The target is an HPt domain-containing protein from Thalassotalea.

Target sequence: MEHLNTQIISEYTKALGKDVFLQTIDLYEQQAATYFTHLAEAVAKADYHAWQQHCHIMKSAAGNVGLNSLHQLLGSVEYSKDDFSQLNNELLKMRELHQLSLVELKKWLA

Starting minibinder sequence: MSFREKFEKLIKLFKRYFQQFLKAAANNPDKFKELRKKLISLIKELEEFIEKIEEEIEEEDEEDKEEFEAEIEFVLEMFKIIYKAIKKLE

Structure prediction before any mutation:
Amino acid sequence: MEHLNTQIISEYTKALGKDVFLQTIDLYEQQAATYFTHLAEAVAKADYHAWQQHCHIMKSAAGNVGLNSLHQLLGSVEYSKDDFSQLNNELLKMRELHQLSLVELKKWLA
Amino acid sequence: MSFREKFEKLIKLFKRYFQQFLKAAANNPDKFKELRKKLISLIKELEEFIEKIEEEIEEEDEEDKEEFEAEIEFVLEMFKIIYKAIKKLE
């Protein structure tokens, strides 16, 4: 599965320029640090409501900037009833996929 | 209509016009100008709507307020970036 929604990103950069799109990515990266902190807190507190809430928020942000695989992963676990050791493993996958997706994006735009 | 429902409706409308705007930028100058105006108007409407929500939510549910404010913060900052870019286009 492609990590990026290249059609949306290409349409964005053609209409508004690569620099404007990269500004939205910078905003996403700053917010993602907060999203990951809140998800880690939900795991630590064993709080399914907070987990679902912050997966939903992060899923929307990822989708808006064309991070397709991360958007799908967040959606797949948003309503999960797995125990929190398993959800912590999903969080580790999210962190890895987030970094891989941003590397792929910046390489693709270069 | 609840505030969350109205917010989601406005975001959905913005996304629809934004996608059309991006496609028109390459190949339809008149539609591009029309959609640029619609996007600017929607951003202003969303900003006014959010100010109203912040006044009303302060008196209700702290937990729902925190969640909603986090969603709003990202959307508003993203709109500021897009708005500045759209205003430069003629």
């Amino acid at each position: 599965m492609e990590h990026l929604n290249t059609q949306i990103i290409s349409e964005y950069t053609k209409a508004l320029g690569k620099d404007v799109f990269l500004q939205t990515i910078d905003l996403y990266e700053q917010q993602a640090a907060t999203y990951f902190t809140h998800l880690a807190e939900a795991v630590a507190k064993a709080d399914y409501h907070a987990w679902q809430q912050h997966c939903h928020i992060m899923k929307s942000a990822a989708g808006n900037v064309g991070l397709n695989s991360l958007h799908q992963l967040l959606g797949s676990v948003e309503y999960s009833k797995d125990d929190f050791s398993q959800l912590n493993n999903e969080l580790l996958k999210m962190r890895e996929l987030h970094q891989l997706s941003l590397v792929e994006l910046k390489k693709w735009l270069a | 209509m609840s505030f969350r429902e109205k917010f989601e409706k406005l975001i959905k409308l913005f996304k629809r016009y934004f996608q059309q705007f991006l496609k028109a930028a390459a190949n339809n100058p008149d539609k591009f100008k029309e959609l640029r105006k619609k996007l600017i108007s929607l951003i202003k409407e969303l900003e006014e709507f959010i100010e109203k929500i912040e006044e009303e939510i302060e008196e209700e549910d702290e937990e729902d307020k925190e969640e909603f404010e986090a969603e709003i913060e990202f959307v508003l900052e993203m709109f500021k970036i897009i708005y500045k870019a759209i205003k430069k286009l003629e």

Every structure and every verdict on binding here comes from computation, not measurement.

## Variant 1

In the starting binder, our baseline, F18 on helix 1 rests against target Y12 and L16. On binder helix 3, E67 meets target Q53, F74 meets target L27, Y28, Q31 and A61, and E77 meets target L27. Are F18Y, E67I, F74L and E77A together likely to harm binding?

Prediction: Yes, likely harmful, so the baseline stays. The variant cannot be placed reliably on the target, leaving the cause unclear.

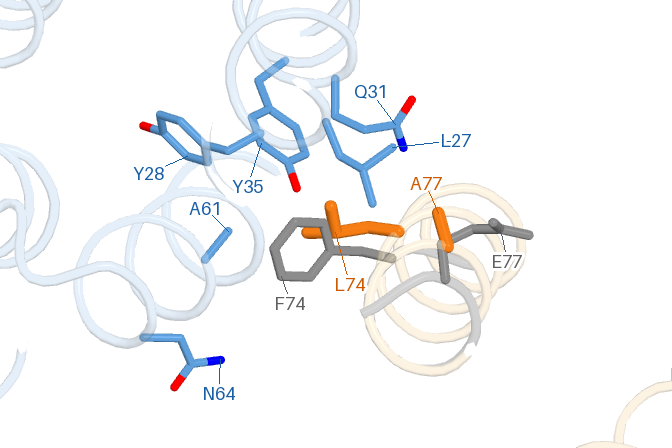
F74L and E77A near target L27, Y28 and Q31, with old side chains gray, new ones orange and target residues blue. Throughout, dashed lines are the polar contacts of just the one model drawn; the description keeps to bonds found in a majority of the models.

## Variant 2

Binder K23 touches target E11, and binder E67 touches target Q53. Imagine a version differing only by K23F and E67D. How would its affinity compare?

Prediction: Roughly unchanged, and neither change is kept. Its position on the target is uncertain, so no new contacts can be assigned.

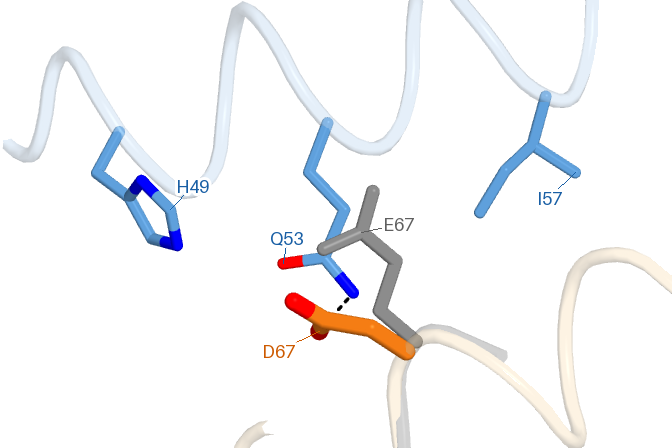
E67D beside target H49, Q53 and I57.

## Variant 3

Binder L22 lies against target E11 and Y12, K23 against target E11, and E71 against target I57, while binder L89 grazes target A15 and L16. Would a variant with L22D, K23R, E71F and L89I bind better or worse?

Prediction: Worse than the baseline. No dependable pose emerges, though an aspartate beside target E11 could plausibly replace packing with charge repulsion.

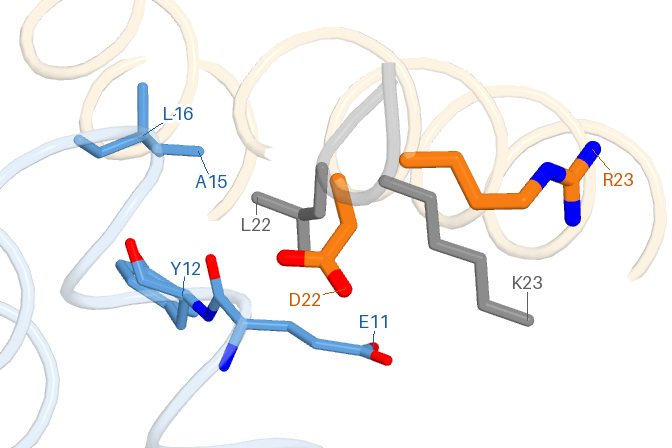
L22D and K23R, overlaid on the baseline pose, near target E11, Y12, A15 and L16.

## Variant 4

Binder I11, on helix 1, has no lasting contact with the target, and I82, on helix 3, only brushes target Y12. Are I11M and I82L likely to harm binding?

Prediction: No, likely beneficial, and this becomes the baseline. Binder M11 stays off the target, while L82 lightly touches target Y12 and L16. So small a difference in contacts does not explain the gain.

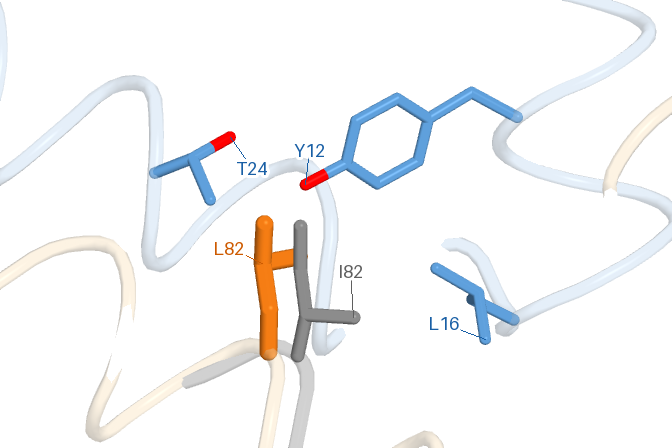
I82L near target Y12, L16 and T24.

## Variant 5

Early in binder helix 3, E63 holds no target contact, and E67 sits against target Q53 and H54. Imagine making E63R and E67L. How would affinity compare?

Prediction: Much higher, and both changes are kept. Binder R63 forms a salt bridge with target D47, leans on target H49 and makes a backbone hydrogen bond with target Q53. Binder L67 settles against target H56 and I57. Nearby, binder A70 reaches target I57, and binder E71 hydrogen-bonds to target H56 and touches target S60.

Pairing a positive charge with the target's aspartate and covering its isoleucine with a nonpolar side chain may both help, but their shares cannot be separated.

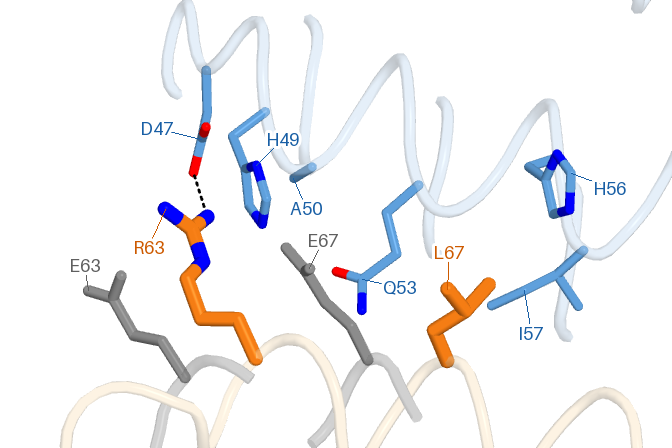
E67L and E63R near target D47, H49, Q53, H56 and I57, with the old binder overlaid on the new pose.

## Variant 6

Binder A25, on helix 1, faces target A15, and V75, on helix 3, skims target N64. Would the variant with A25S and V75T bind better or worse?

Prediction: Better, making it the baseline. Binder S25 still meets target A15, and T75 has no stable contact. Binder F18 regains target L16, and binder D64 touches and hydrogen-bonds to target H49. Meanwhile, binder R63 loses target H49 and Q53, and K23 loses target E11. The benefit may come indirectly from this resettling.

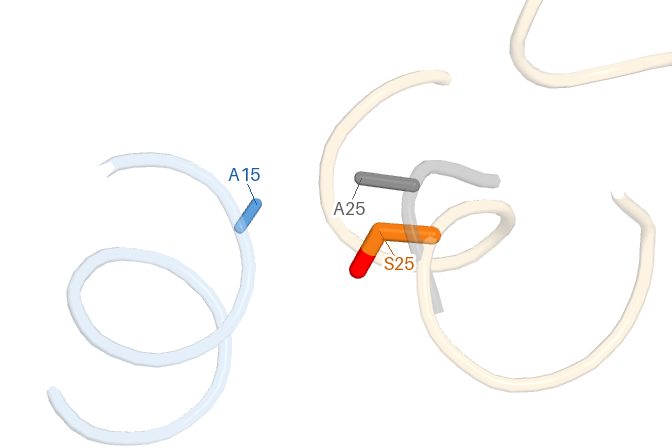
A25S beside target A15.

## Variant 7

Binder L22 now contacts target E11, Y12 and L16, while binder E58 lies in a loop, off the interface. Are L22V and E58Q likely to harm binding?

Prediction: Yes, likely very harmful. Binder V22 touches target E11 and A15 but no longer Y12 or L16. Valine is probably too short to reach that hydrophobic patch, although the loop change may contribute.

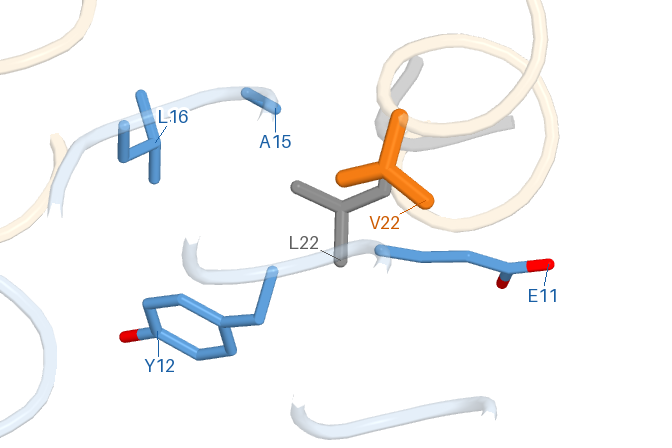
L22V near target E11, Y12, A15 and L16.

## Variant 8

On binder helix 1, K15 hydrogen-bonds to target S60, and S25 sits against target A15. Imagine a version with K15L and S25M. How would its affinity compare?

Prediction: Much lower, with no reliable pose. Leucine cannot make lysine's hydrogen bond, and methionine may be too bulky where alanine and serine both fit.

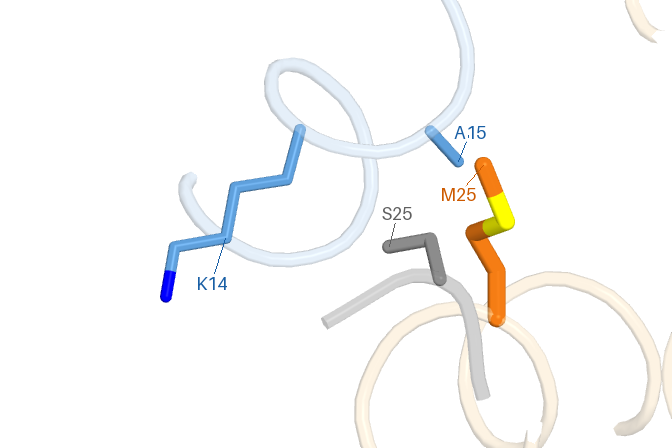
S25M beside target K14 and A15.

## Variant 9

Binder L13 is off the interface, Q19 grazes target I8, A70 grazes target Q31, and E77 lies on target L27. Would a variant with L13Q, Q19K, A70L and E77M bind better or worse?

Prediction: Better, and all four changes join the baseline. Binder L70 reaches target T34, M77 covers target L27, and F74 adds contacts with target Q30 and Y35. Binder Q13 and K19 hold no contacts, so fuller nonpolar packing along helix 3 is the likelier explanation.

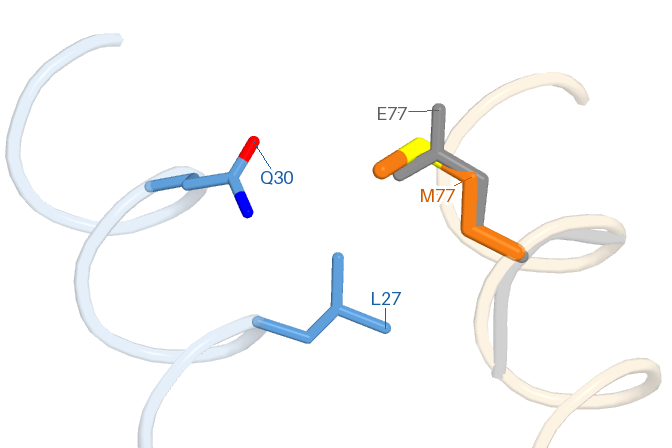
E77M near target L27 and Q30.

## Variant 10

Binder K15 bonds to target S60, F21 touches target L16, L70 touches target T34, and F74 nestles among target L27, Q30, Q31 and Y35. Are K15R, F21M, L70F and F74Y likely to harm binding?

Prediction: Yes, likely harmful. Binder R15 lacks the hydrogen bond, and M21 hardly reaches target L16. Binder F70 spreads over target Q31, T34 and Y35, while Y74 trades target Q30 and Y35 for A61. The losses may outweigh the broader contact at position 70.

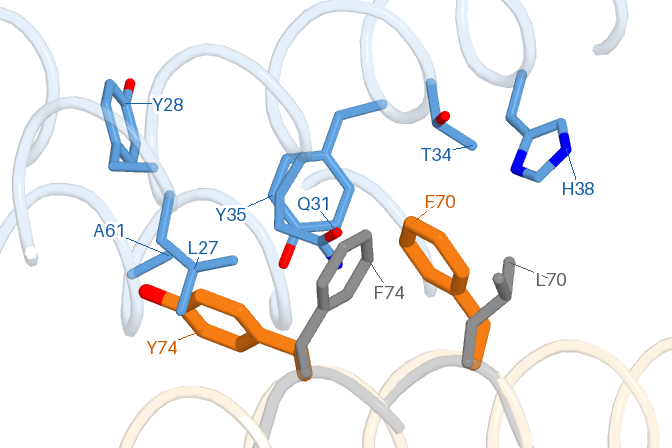
F74Y and L70F near target L27, Q31, T34, Y35 and A61.

## Variant 11

Neither binder S2, in the opening loop, nor A26, on helix 1, consistently touches the target. Imagine making S2P and A26E. How would affinity compare?

Prediction: Lower than the baseline's. Binder E26 only brushes target K14. Farther away, binder D64 loses its hydrogen bond to target H49, and F74 exchanges target Q30 and Y35 for A61. The local contacts offer no clear cause.

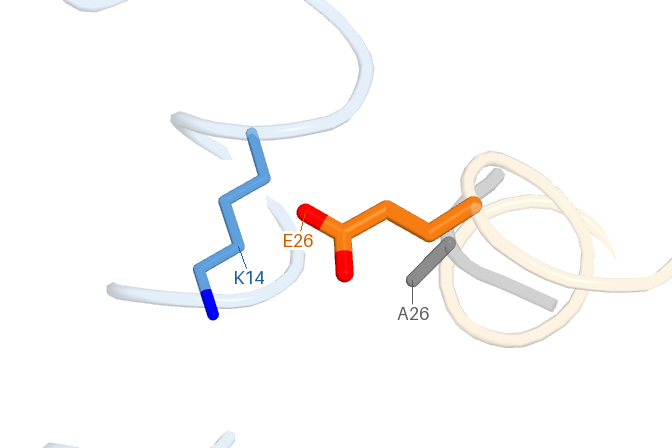
A26E beside target K14.

## Variant 12

Binder F18 covers target Y12 and L16, and S25 meets target A15. Would the variant with F18L and S25M bind better or worse?

Prediction: Far worse, and its placement is uncertain. Variant 8 shares both S25M and this result, which suggests crowding against target A15, though losing the ring at binder position 18 may also matter.

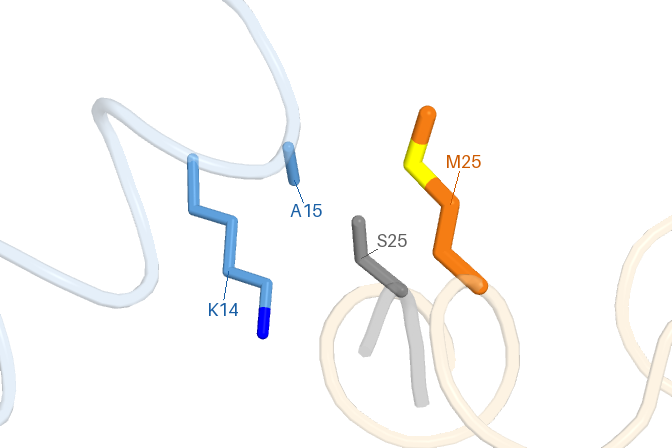
S25M near target K14 and A15.

## Variant 13

On binder helix 3, E71 lies along target I57, and E73 has no regular partner. Are E71D and E73S likely to harm binding?

Prediction: Yes, likely very harmful. Binder D71 still touches target I57, and S73 gains a hydrogen bond to target Q31. However, binder K15 and D64 lose their bonds to target S60 and H49, and L67 slips off target I57. Shortening residue 71 may shift the binder, at a cost the new bond cannot repay.

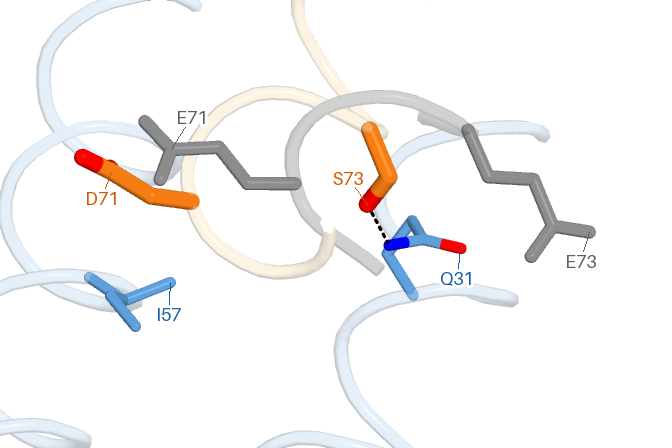
E71D and E73S near target Q31 and I57.

## Variant 14

Binder K15 donates a hydrogen bond to target S60. Binder K37 and L46, on helix 2, and E55, in a loop, are off the interface. Imagine a version with K15L, K37Q, L46I and E55K. How would its affinity compare?

Prediction: Lower. Binder L15 merely grazes target N64, and the other changed residues stay out of contact. The missing bond is the simplest explanation, though K15L is not tested alone.

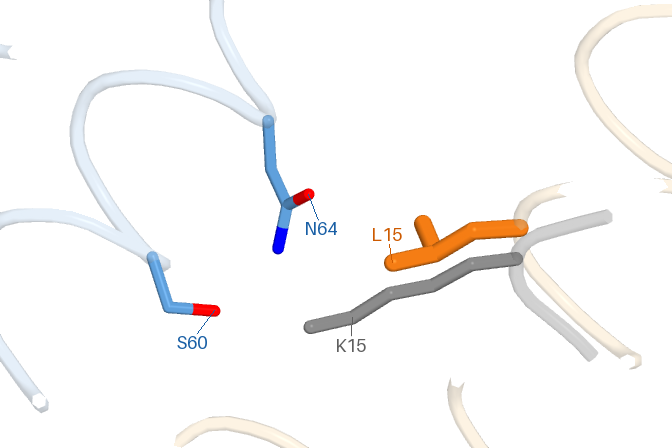
K15L near target S60 and N64.

## Variant 15

Binder K15 bonds to target S60, and I81 fits against target Q23, T24 and L27. Binder K23 lightly touches target E11, as L82 does target Y12, L16 and T24. Would a variant with K15Q, K23A, I81T and L82K bind better or worse?

Prediction: Far worse. Binder Q15 bonds to target N64 instead, and A23 remains marginal. Binder T81 keeps only target Q23, while K82 presses on target Y12. Reduced packing and a charge beside a hydrophobic patch are both plausible costs.

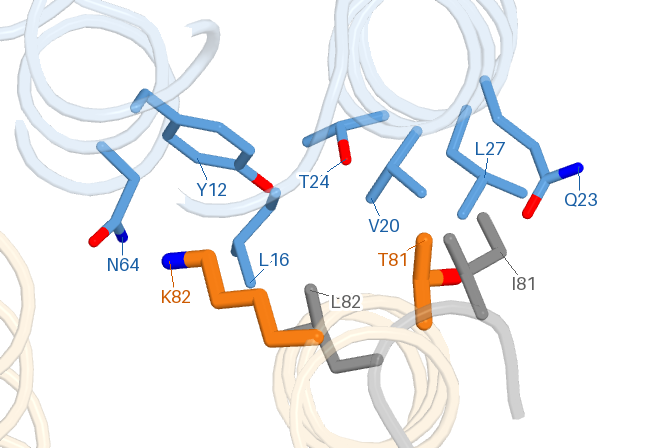
I81T and L82K near target Y12, L16, Q23, T24 and L27.

## Variant 16

Binder F18 rests on target Y12 and L16, and E71 on target I57. Are F18L and E71D likely to harm binding?

Prediction: Yes, likely very harmful. Neither new residue holds a target contact. Each keeps its general chemistry but is smaller, suggesting that reach matters, although the blame cannot be divided between them.

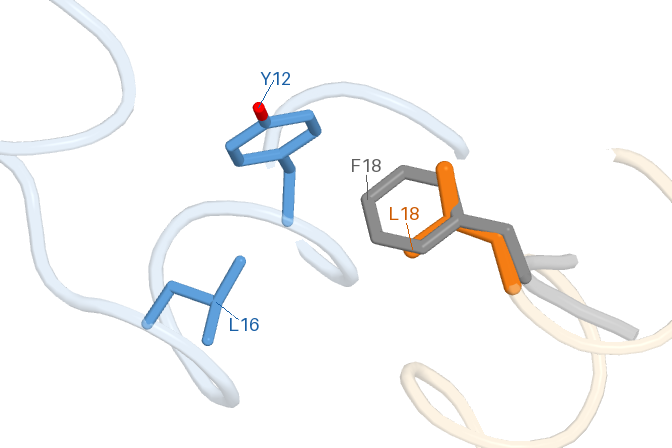
F18L beside target Y12 and L16.

## Variant 17

Binder L35, on helix 2, is off the interface, and M77 covers target L27. Imagine making L35A and M77E. How would affinity compare?

Prediction: Lower. Binder E77 still touches target L27, but a charged side chain probably suits that leucine less well, consistent with variant 9. L35A could also loosen the binder's own fold.

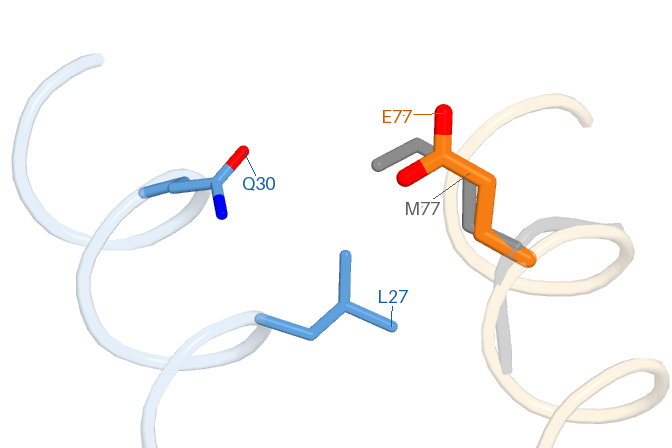
M77E near target L27 and Q30.

## Variant 18

Binder E5 and A26, both on helix 1, have no persistent target contacts. Would the variant with E5K and A26E bind better or worse?

Prediction: Neither; about the same, so the baseline stays. Here binder E26 lies against target K14 and forms a salt bridge with it. A bridge at the rim competes with water and may add little, which fits the lack of gain in either A26E variant.

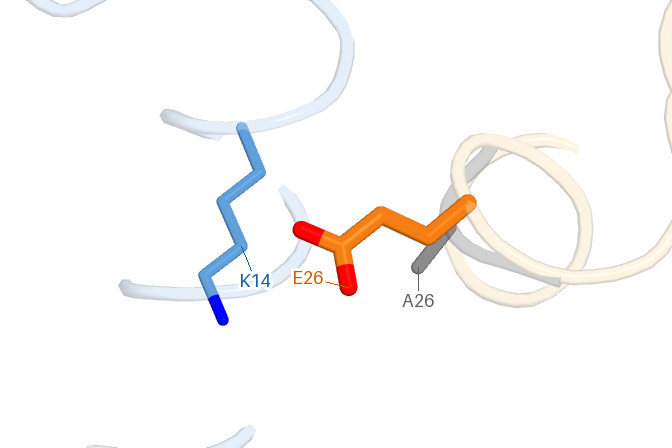
A26E next to target K14.

## Variant 19

Binder L70 touches target T34, and E71 touches target I57. Are L70V and E71Q likely to harm binding?

Prediction: Yes, likely very harmful. Binder V70 moves to target Y35 and H38, while Q71 keeps target I57. As in variant 13, binder D64 loses its bond to target H49 and L67 leaves target I57, suggesting that this end of helix 3 sits less well.

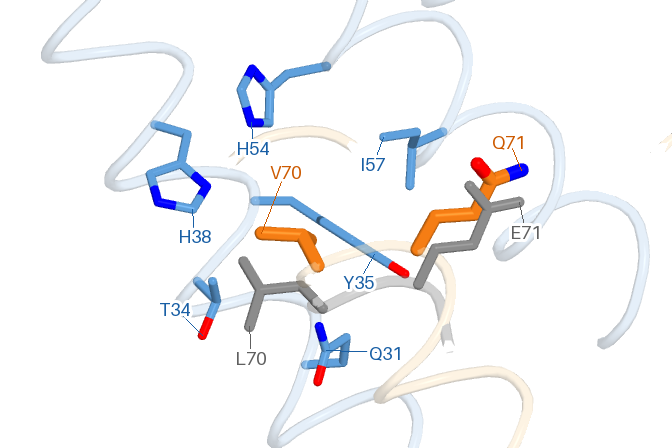
L70V and E71Q near target T34, Y35, H38 and I57.

## What the target wants

The best design is variant 9, predicted to bind far better than the start, with a confidently modelled interface. It carries I11M, L13Q, Q19K, A25S, E63R, E67L, A70L, V75T, E77M and I82L.

Final sequence: MSFREKFEKLMKQFKRYFKQFLKASANNPDKFKELRKKLISLIKELEEFIEKIEEEIEEEDERDKELFELEIEFTLMMFKILYKAIKKLE

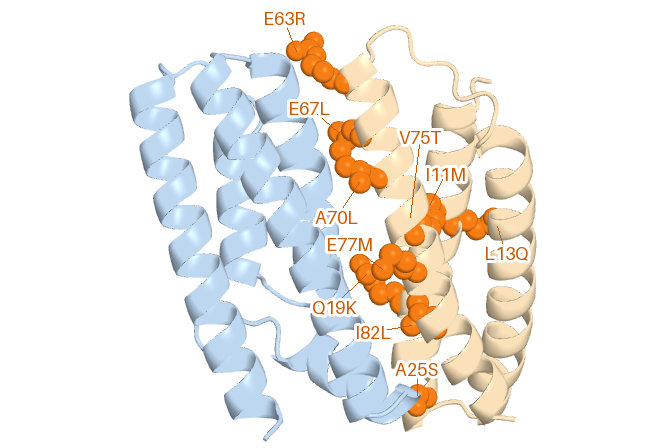
The final complex, with the target pale blue, the binder pale orange and side chains that differ from the start as orange spheres.

Because changes always come in groups, each position's preference is an inference. On binder helix 1, the predictions favor large hydrophobic residues, F18, F21 and L22, over the patch around target Y12 and L16. They also favor a small residue at binder position 25, facing target A15, and lysine at 15, bonding to target S60.

On binder helix 3, they favor a nonpolar stripe: L67 against target I57, L70 against target T34, F74, M77, M78 and I81 around target L27, and A85 against target V20. At one end, binder R63 and D64 make polar contacts with target D47 and H49. Binder position 71 appears to prefer glutamate, since every variant replacing it fares worse.

The predictions argue against shortening binder residues 18, 22, 71 or 81, adding bulk at 25, replacing the lysine at 15, or placing charges at 22, 77 or 82.